Biochemist: The target is a zinc finger CGNR domain-containing protein from Actinomycetes.

Target sequence: MTTETDFRFDGGATWLNLLATRGQSFGTRPIERIGTPEAGRRWLGLVGFPPQDELSDADLAGLVRLREALRELAMAAVAGREPAAEAAQEVRAIATIPAKPAWRDQVAGMPFDTALAAIAVQALVTLQGPDRQLLHQCAEVDCRWVFLDTSGRRHWCPSPACASRGRVRAHRARQGSMARPEADPAPH

Starting minibinder: DSLDVAMNLVFYFMFTFPGAEKNPSFRKIYDIVQKFPDGNPSPKELKEAMKEILDKFDKLASDSSFSERDRRTFKYVRDQIEEEIEEEE

Co-folded model of the target and the binder:
Amino acid sequence: MTTETDFRFDGGATWLNLLATRGQSFGTRPIERIGTPEAGRRWLGLVGFPPQDELSDADLAGLVRLREALRELAMAAVAGREPAAEAAQEVRAIATIPAKPAWRDQVAGMPFDTALAAIAVQALVTLQGPDRQLLHQCAEVDCRWVFLDTSGRRHWCPSPACASRGRVRAHRARQGSMARPEADPAPH
Amino acid sequence: DSLDVAMNLVFYFMFTFPGAEKNPSFRKIYDIVQKFPDGNPSPKELKEAMKEILDKFDKLASDSSFSERDRRTFKYVRDQIEEEIEEEE
Repeated sequence: MTTETDFRFDGGATWLNLLATRGQSFGTRPIERIGTPEAGRRWLGLVGFPPQDELSDADLAGLVRLREALRELAMAAVAGREPAAEAAQEVRAIATIPAKPAWRDQVAGMPFDTALAAIAVQALVTLQGPDRQLLHQCAEVDCRWVFLDTSGRRHWCPSPACASRGRVRAHRARQGSMARPEADPAPH
Repeated sequence: DSLDVAMNLVFYFMFTFPGAEKNPSFRKIYDIVQKFPDGNPSPKELKEAMKEILDKFDKLASDSSFSERDRRTFKYVRDQIEEEIEEEE
């Protein structure tokens, strides 16, 4: 088992943890953690939205589309820009509840579309509500995961790997600056 | 409409908070929205239902078993539902 294939649940909300099912999204080798219908179903079960049926390939594609639309909305929010209209429209369309919900303790699972609607509604409440100001983006250039930072002090997401890589980059930048002060000695 | 907004927000809280199905306020809100399949209540039934939903969100917003952050979200949700009701009147 590798840590790069493990799901992350420390983003602060389910919809933000969905974003992390694609790791290193902005690097040269992104990691897809829900690459099969079985993996997508497993993820939904782990976050408390177990589908009542197996996922089709079309269902998985829909989950992945929701994830990427939500990534755009999250990134637009942290950047202070308008999101792509197509992404906003897709999230709003998914946020419509298609059937009556049932309590989780009364049924073995829920319709797939109901699970997606719940995730989309959670995202919209975050983006339009008081938690919006807690949204932060990981500073690691290959990651850029948007997560909830209740401390207001984080530069990296909760992943230890991102903080470790960022500290190594900062150390090397300081060494490189020290290694050439006479070549460019403005502060000397 | 306001009932559709309330149903979506109940959905959010049912699936966001583990154990919500055991919380009396969430259960009451859920029971209320289950009475309105197709969204066709009488005006009196709607008024009574929405008042009770607002009361339950007020209780959630004051419930110290939830974090202050969660209580602020419950207050926000409550205010959005009330705003929708007032626009319909």

All structures and binding changes here are computational predictions, not measurements.

The first mutant has Y to S at position 12, P to V at 18, A to L at 20 and Y to R at 30. Binder Y12 rests on target V121, Q122 and V125, and Y30 on P101 and W103; the other two contribute little contact. Is it worth synthesizing for tighter binding?

Structural biologist: No, it is predicted to bind worse. The binder shifts, with S12 hydrogen-bonding to target A118's backbone and R30 pairing with D105. Losing two aromatic rings may outweigh these gains.

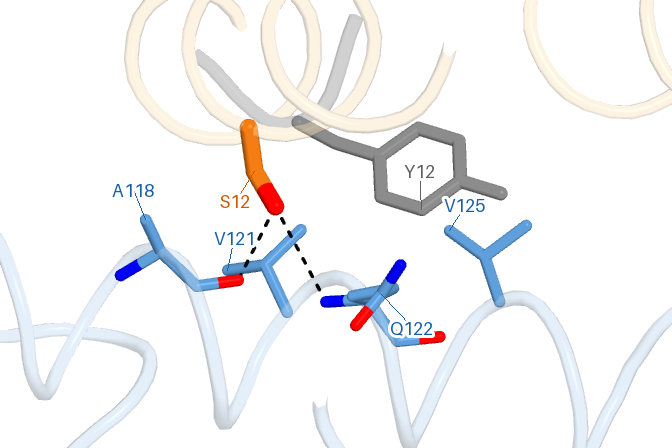
Y to S at position 12 near target A118, V121, Q122 and V125, with the old side chain gray, the new orange and the target blue. Throughout, dashed lines are the polar contacts of just the one model drawn; the text follows the consensus of the predictions, so the two can differ.

Biochemist: Any benefit from Y to K at position 30, in helix 2? The tyrosine hydrogen-bonds to target P101's backbone and leans on W103.

Structural biologist: Yes, a predicted benefit, so this becomes the working design. K30 finds no lasting partner, but the binder resettles and its N8 bonds to the backbone of target I97 and A99. The gain may come from that repositioning.

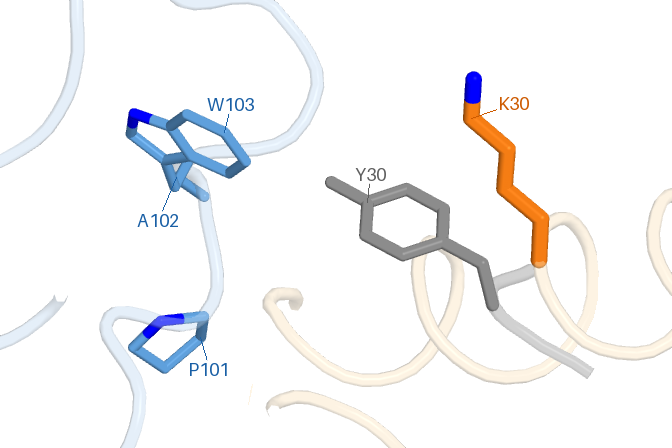
Y to K at position 30, with target P101, A102 and W103.

Biochemist: Binder Y12, in helix 1, now bonds to target I97's backbone amid A99, T114, A117, A118 and V121. Is Y to F at position 12 beneficial?

Structural biologist: No, it is modelled as detrimental. F12 lies against target V121, Q122 and V125 instead, suggesting that the hydroxyl holds the ring in place.

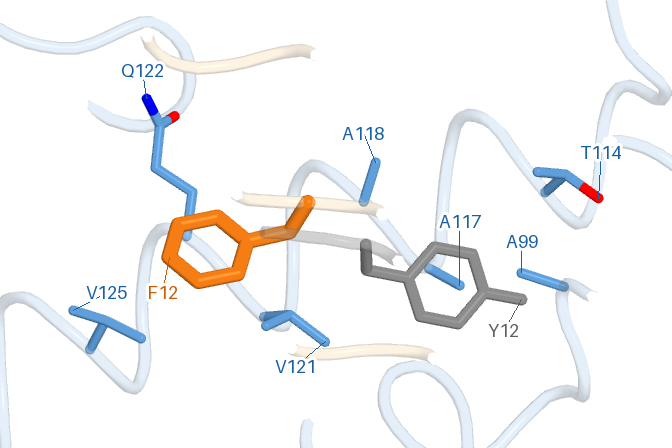
Y to F at position 12, with target A99, T114, V121 and V125.

Biochemist: Would F to Y at position 11, which touches target A99 and W103, bind weaker or stronger?

Structural biologist: Stronger, by prediction, and it is carried forward. Y11 keeps both contacts and adds a hydrogen bond to target K100's backbone, presumably through its new hydroxyl.

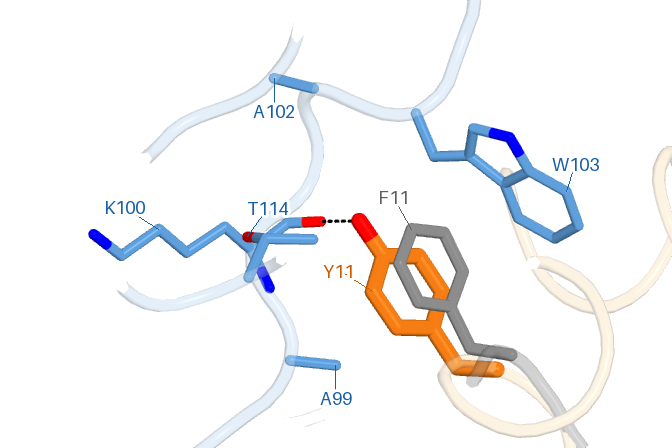
F to Y at position 11, with target A99, K100 and W103.

Biochemist: Judge T to P at position 73, which grazes target V125, P130 and D131. Does binding drop?

Structural biologist: Yes, predicted binding drops sharply. P73 meets target V125, but the binder moves and Y12 loses its backbone hydrogen bonds. Proline probably distorts helix 4.

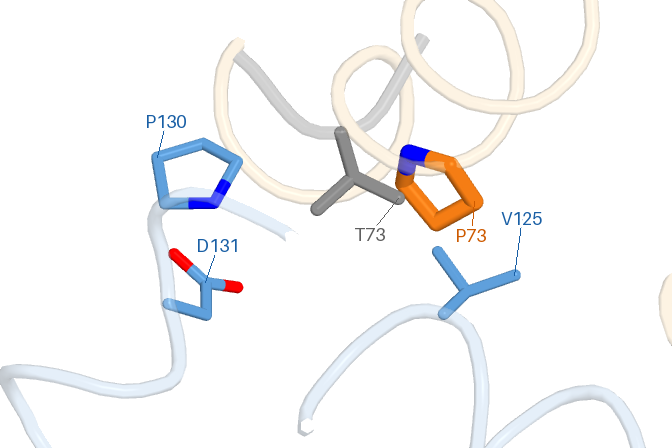
T to P at position 73, with target V125, P130 and D131.

Biochemist: Is Y to M at position 12 worth making? The tyrosine currently bonds to the backbone of target I97 and P98.

Structural biologist: No, it is expected to bind far worse. The binder shifts, leaving M12 against target A118 and Q122. A flexible, nonpolar chain apparently cannot replace the ring and hydroxyl.

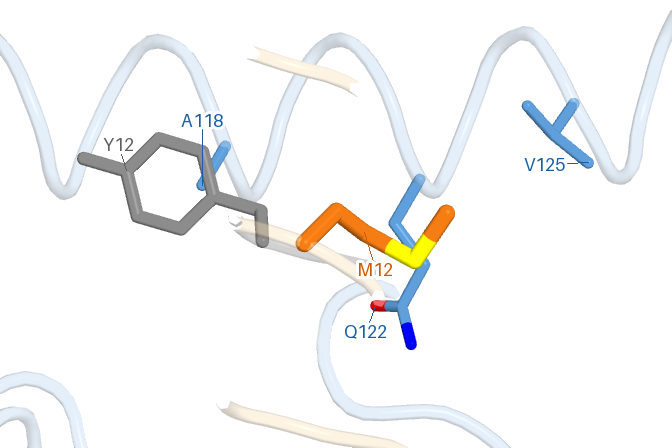
Y to M at position 12, the old binder overlaid on the new pose, with target A118, Q122 and V125.

Biochemist: Take L to K at position 9, Y to K at 11, R to S at 72 and Y to L at 76. L9 skims target V121 and V125, Y11 contacts A99, K100 and W103, and R72 and Y76 share P130. Any benefit?

Structural biologist: None; it is a severe predicted liability. No reliable bound arrangement emerges, so contacts cannot tell us which mutation is responsible.

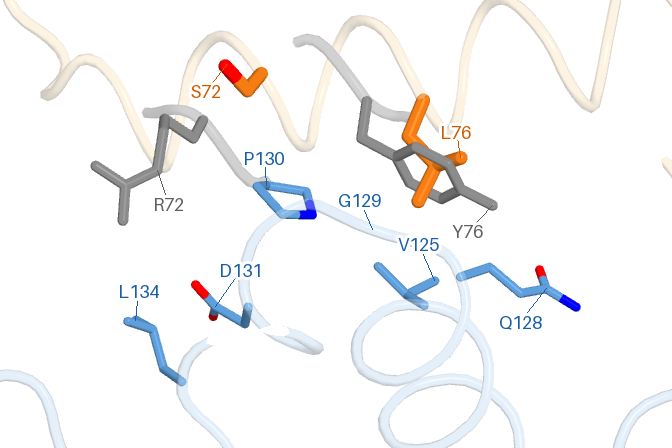
Y to L at position 76 and R to S at 72, with target V125, Q128 and P130.

Biochemist: Consider D to Q at position 4, N to E at 8, F to M at 15 and P to F at 37. D4 has no stable partner, N8 bonds to target A99's backbone, F15 touches W103, M110 and T114, and P37 meets A99 through P101. Is the set beneficial?

Structural biologist: Yes, predicted binding improves, and all four enter the working design. Q4 stays free, E8 touches target A99, and F37 covers A99 and P101. M15 fits against W103 and M110 while making a backbone hydrogen bond with R104. Binder Y11 also gains target P101 and T114. The fit may be snugger, though no single mutation can take credit.

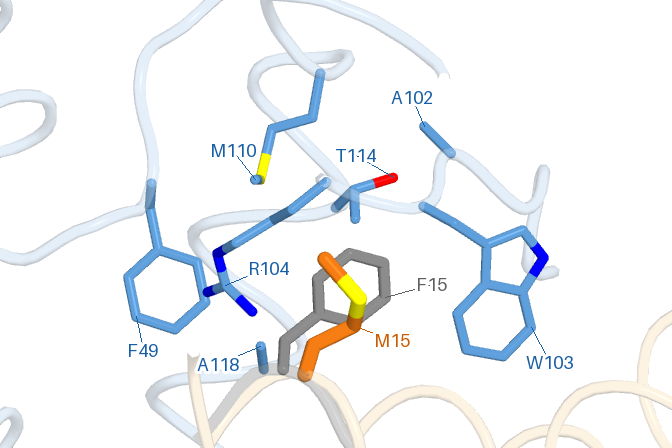
F to M at position 15, with target W103, R104, M110 and T114.

Biochemist: Binder F13 sits against target V125. Is F to N at position 13 weaker or stronger?

Structural biologist: Weaker, in the model. N13 only brushes target V121 and V125; a small polar amide probably covers these valines poorly.

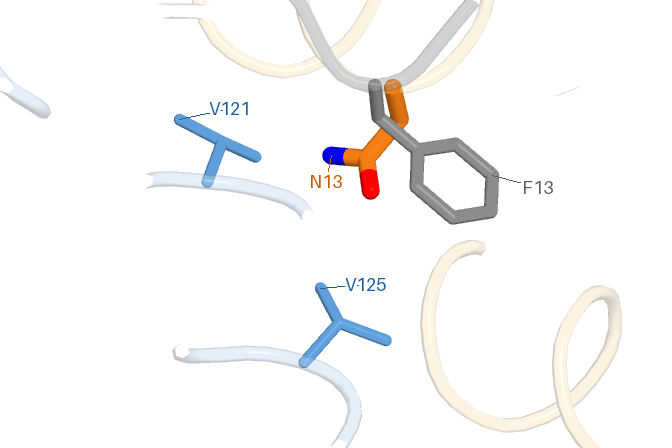
F to N at position 13, with target V121 and V125.

Biochemist: Does binding drop with R to K at position 69? The arginine forms a salt bridge with target D131, touches L134 and bonds to G12's backbone.

Structural biologist: No, predicted binding holds steady, and the working design keeps arginine. K69 loses the bond to target G12 but retains D131 and L134, so a long, positive side chain seems sufficient.

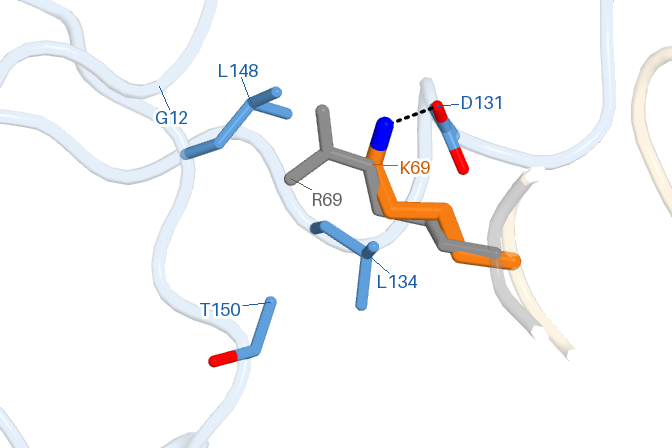
R to K at position 69, with target G12, D131 and L134.

Biochemist: What about E to A at position 48, L to A at 54, T to N at 73 and Y to W at 76? The first two lack regular target contact, T73 grazes the surface, and Y76 spans target V125 and Q128 through P130. Worth synthesizing?

Structural biologist: Probably not; computed binding looks unchanged, and none is kept. N73 touches target V125 and hydrogen-bonds to D131, while the alanines in helix 3 remain unengaged. W76 covers the same patch as tyrosine, which may explain the tolerance.

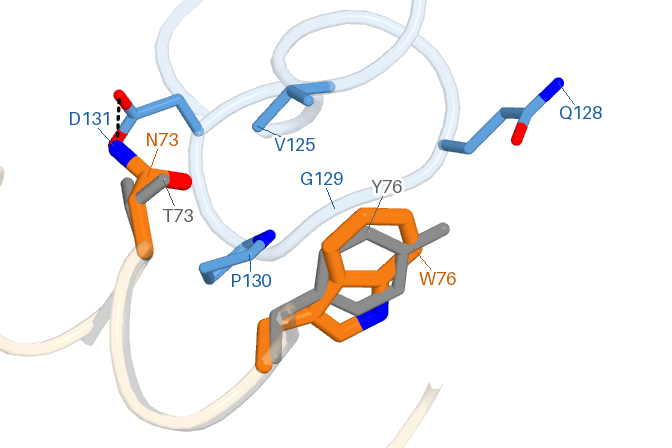
Y to W at position 76 and T to N at 73, with target V125, P130 and D131.

Biochemist: Any benefit from Y to E at position 12, where tyrosine now bonds to the backbone of target I97 and A99?

Structural biologist: None; it is a predicted liability. E12 loses both bonds and keeps only target A117 and V121. A charge probably suits this largely nonpolar site badly.

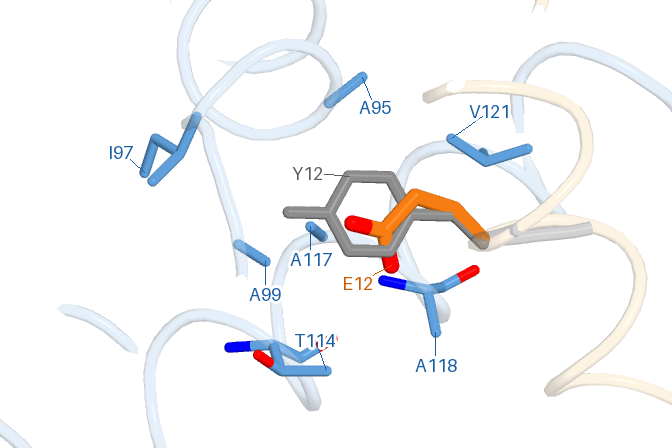
Y to E at position 12, with target I97, A99, A117 and V121.

Biochemist: Combine Y to W at position 12, P to A at 18, V to A at 33 and Y to L at 76. Y12 makes those same bonds, P18 touches target R104, V33 meets W103, and Y76 covers the P130 patch. Is that beneficial?

Structural biologist: No, it is predicted to be highly detrimental, and the binder cannot be placed with confidence. Tryptophan may be too bulky, but the other mutations could also contribute.

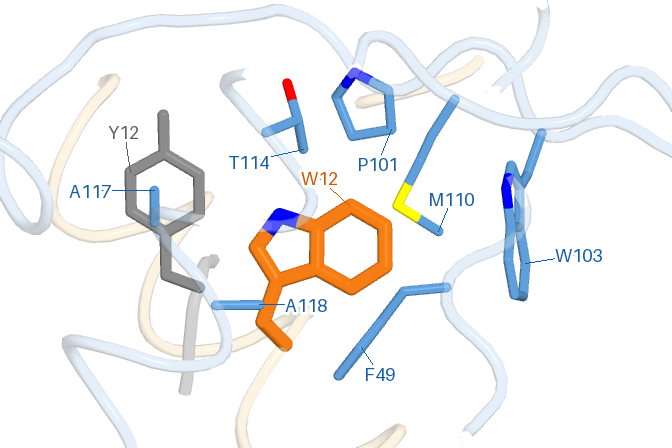
Y to W at position 12, with target P101, W103, T114 and A118.

Biochemist: Now V to G at position 5, P to R at 18, E to M at 21 and F to K at 37. V5 brushes target T96, P18 and, faintly, E21 touch R104, and F37 covers A99 and P101. Weaker or stronger?

Structural biologist: Weaker is the prediction. The new residues make glancing contact at most, and binder Y11 loses target P101, T114 and its backbone bond, now with A102. Looser packing along that target loop is a plausible cause.

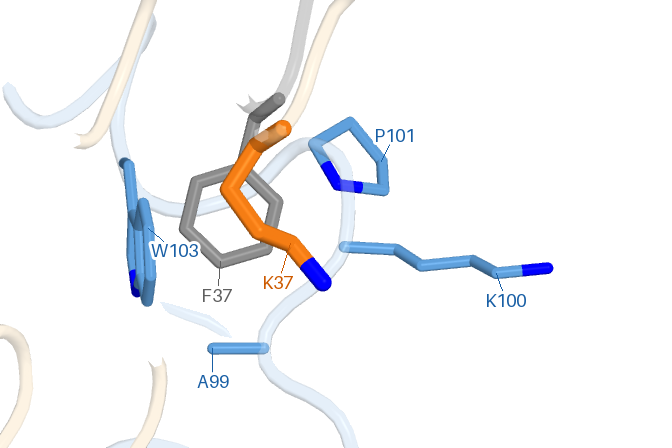
F to K at position 37, with target A99, K100, P101 and W103.

Biochemist: Judge M to A at position 14, which lies against target W103. Does binding fall?

Structural biologist: Yes, modelled binding falls. A14 hardly reaches the tryptophan, and binder M15 stops packing against target R104. Alanine seems too short to cover the indole ring.

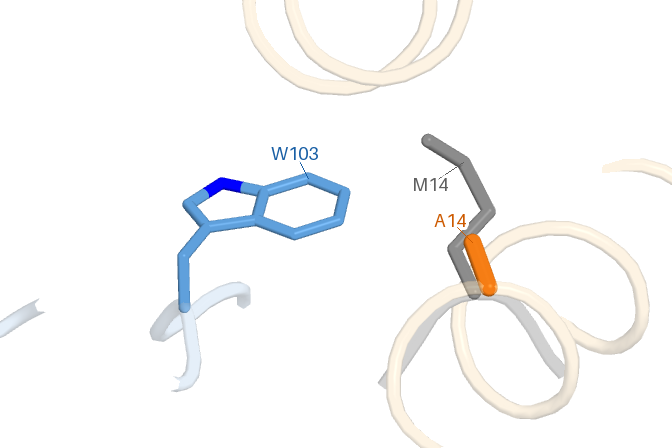
M to A at position 14, with target W103.

Biochemist: Another mutant has E to M at position 8, Y to W at 11, F to M at 13 and F to E at 17. E8 touches target A99, Y11 nestles by P101 and W103, F13 meets V125, and F17 skims R104. Worth making?

Structural biologist: No, expected binding is far worse. M8 reaches target T96 and I97, W11 keeps the A102 bond, and E17 still skims R104. However, M13 disengages and binder Y12 loses target I97, A99 and T114, losses that may explain the decline.

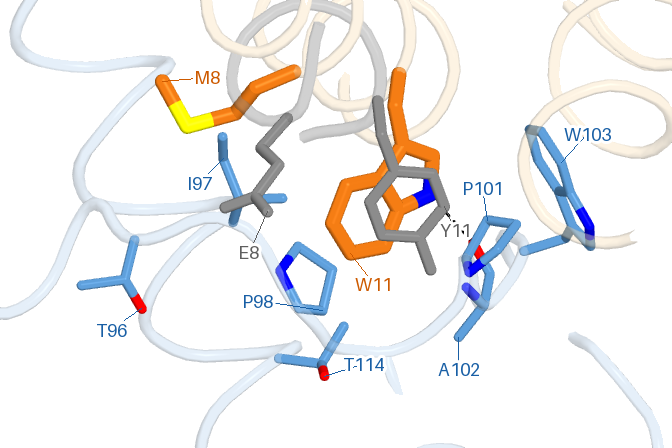
Y to W at position 11 and E to M at 8, with target T96, I97, A102 and W103.

Biochemist: Any benefit from Y to L at position 12, E to D at 21, F to Y at 37 and R to V at 72? Y12 bonds to target I97 and A99, E21 grazes R104, F37 covers A99 and P101, and R72 touches P130.

Structural biologist: None; predicted binding weakens. Y37 and V72 preserve their contacts, but D21 sits near the like charge of target D105. L12 touches A117, A118 and V121 without tyrosine's hydrogen bonds. Either change could hurt.

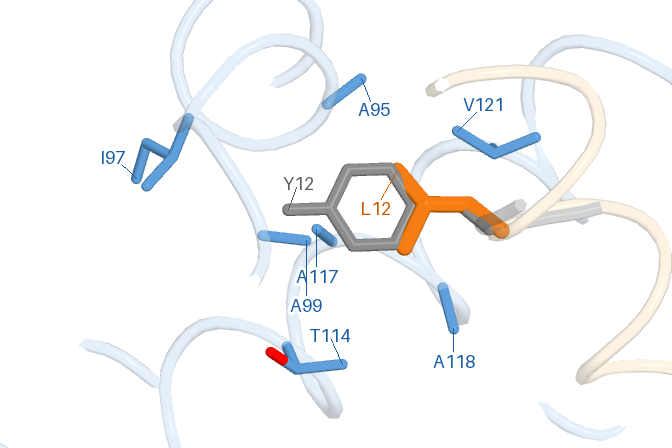
Y to L at position 12, with target I97, A99, A118 and V121.

Biochemist: Which design comes out best overall?

Structural biologist: The one carrying Q4, E8, Y11, M15, K30 and F37. Its interface is confidently modelled, and it is predicted to bind far better than the start.

Final sequence: DSLQVAMELVYYFMMTFPGAEKNPSFRKIKDIVQKFFDGNPSPKELKEAMKEILDKFDKLASDSSFSERDRRTFKYVRDQIEEEIEEEE

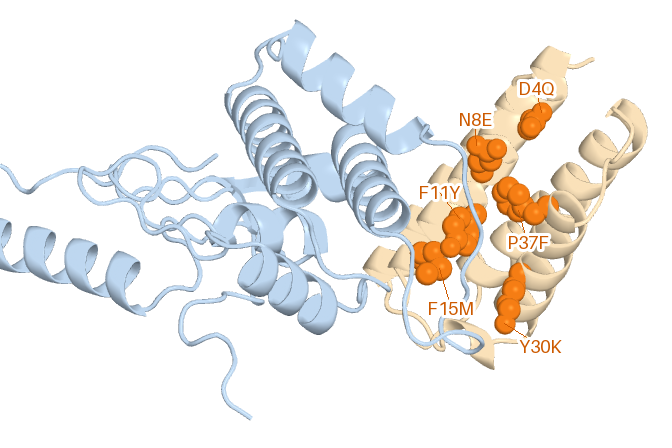
The whole final complex, target pale blue and binder pale orange, with side chains that differ from the start as orange spheres.

Biochemist: So what does this target want from a binder?

Structural biologist: The predictions favor tyrosines at binder positions 11 and 12, combining ring packing with hydrogen bonds to the target's loop backbone at I97, A99 and A102. Phenylalanine does worse at both. Nearby, they favor sizeable nonpolar side chains: F13 on target V125 and M14 on W103. Binder M15 and F37 fit too, though their support comes from a combined mutant. Lysine is preferred to tyrosine at position 30, and in the final model it touches target W103 and pairs with D105.

On helix 4, the predictions accept arginine or lysine at 69 facing target D131, and suggest keeping an aromatic ring at 76 over P130. They disfavor proline at 73, a small polar residue at 13, trimming position 14 to alanine, and replacing Y12, since every mutant lacking it fares worse.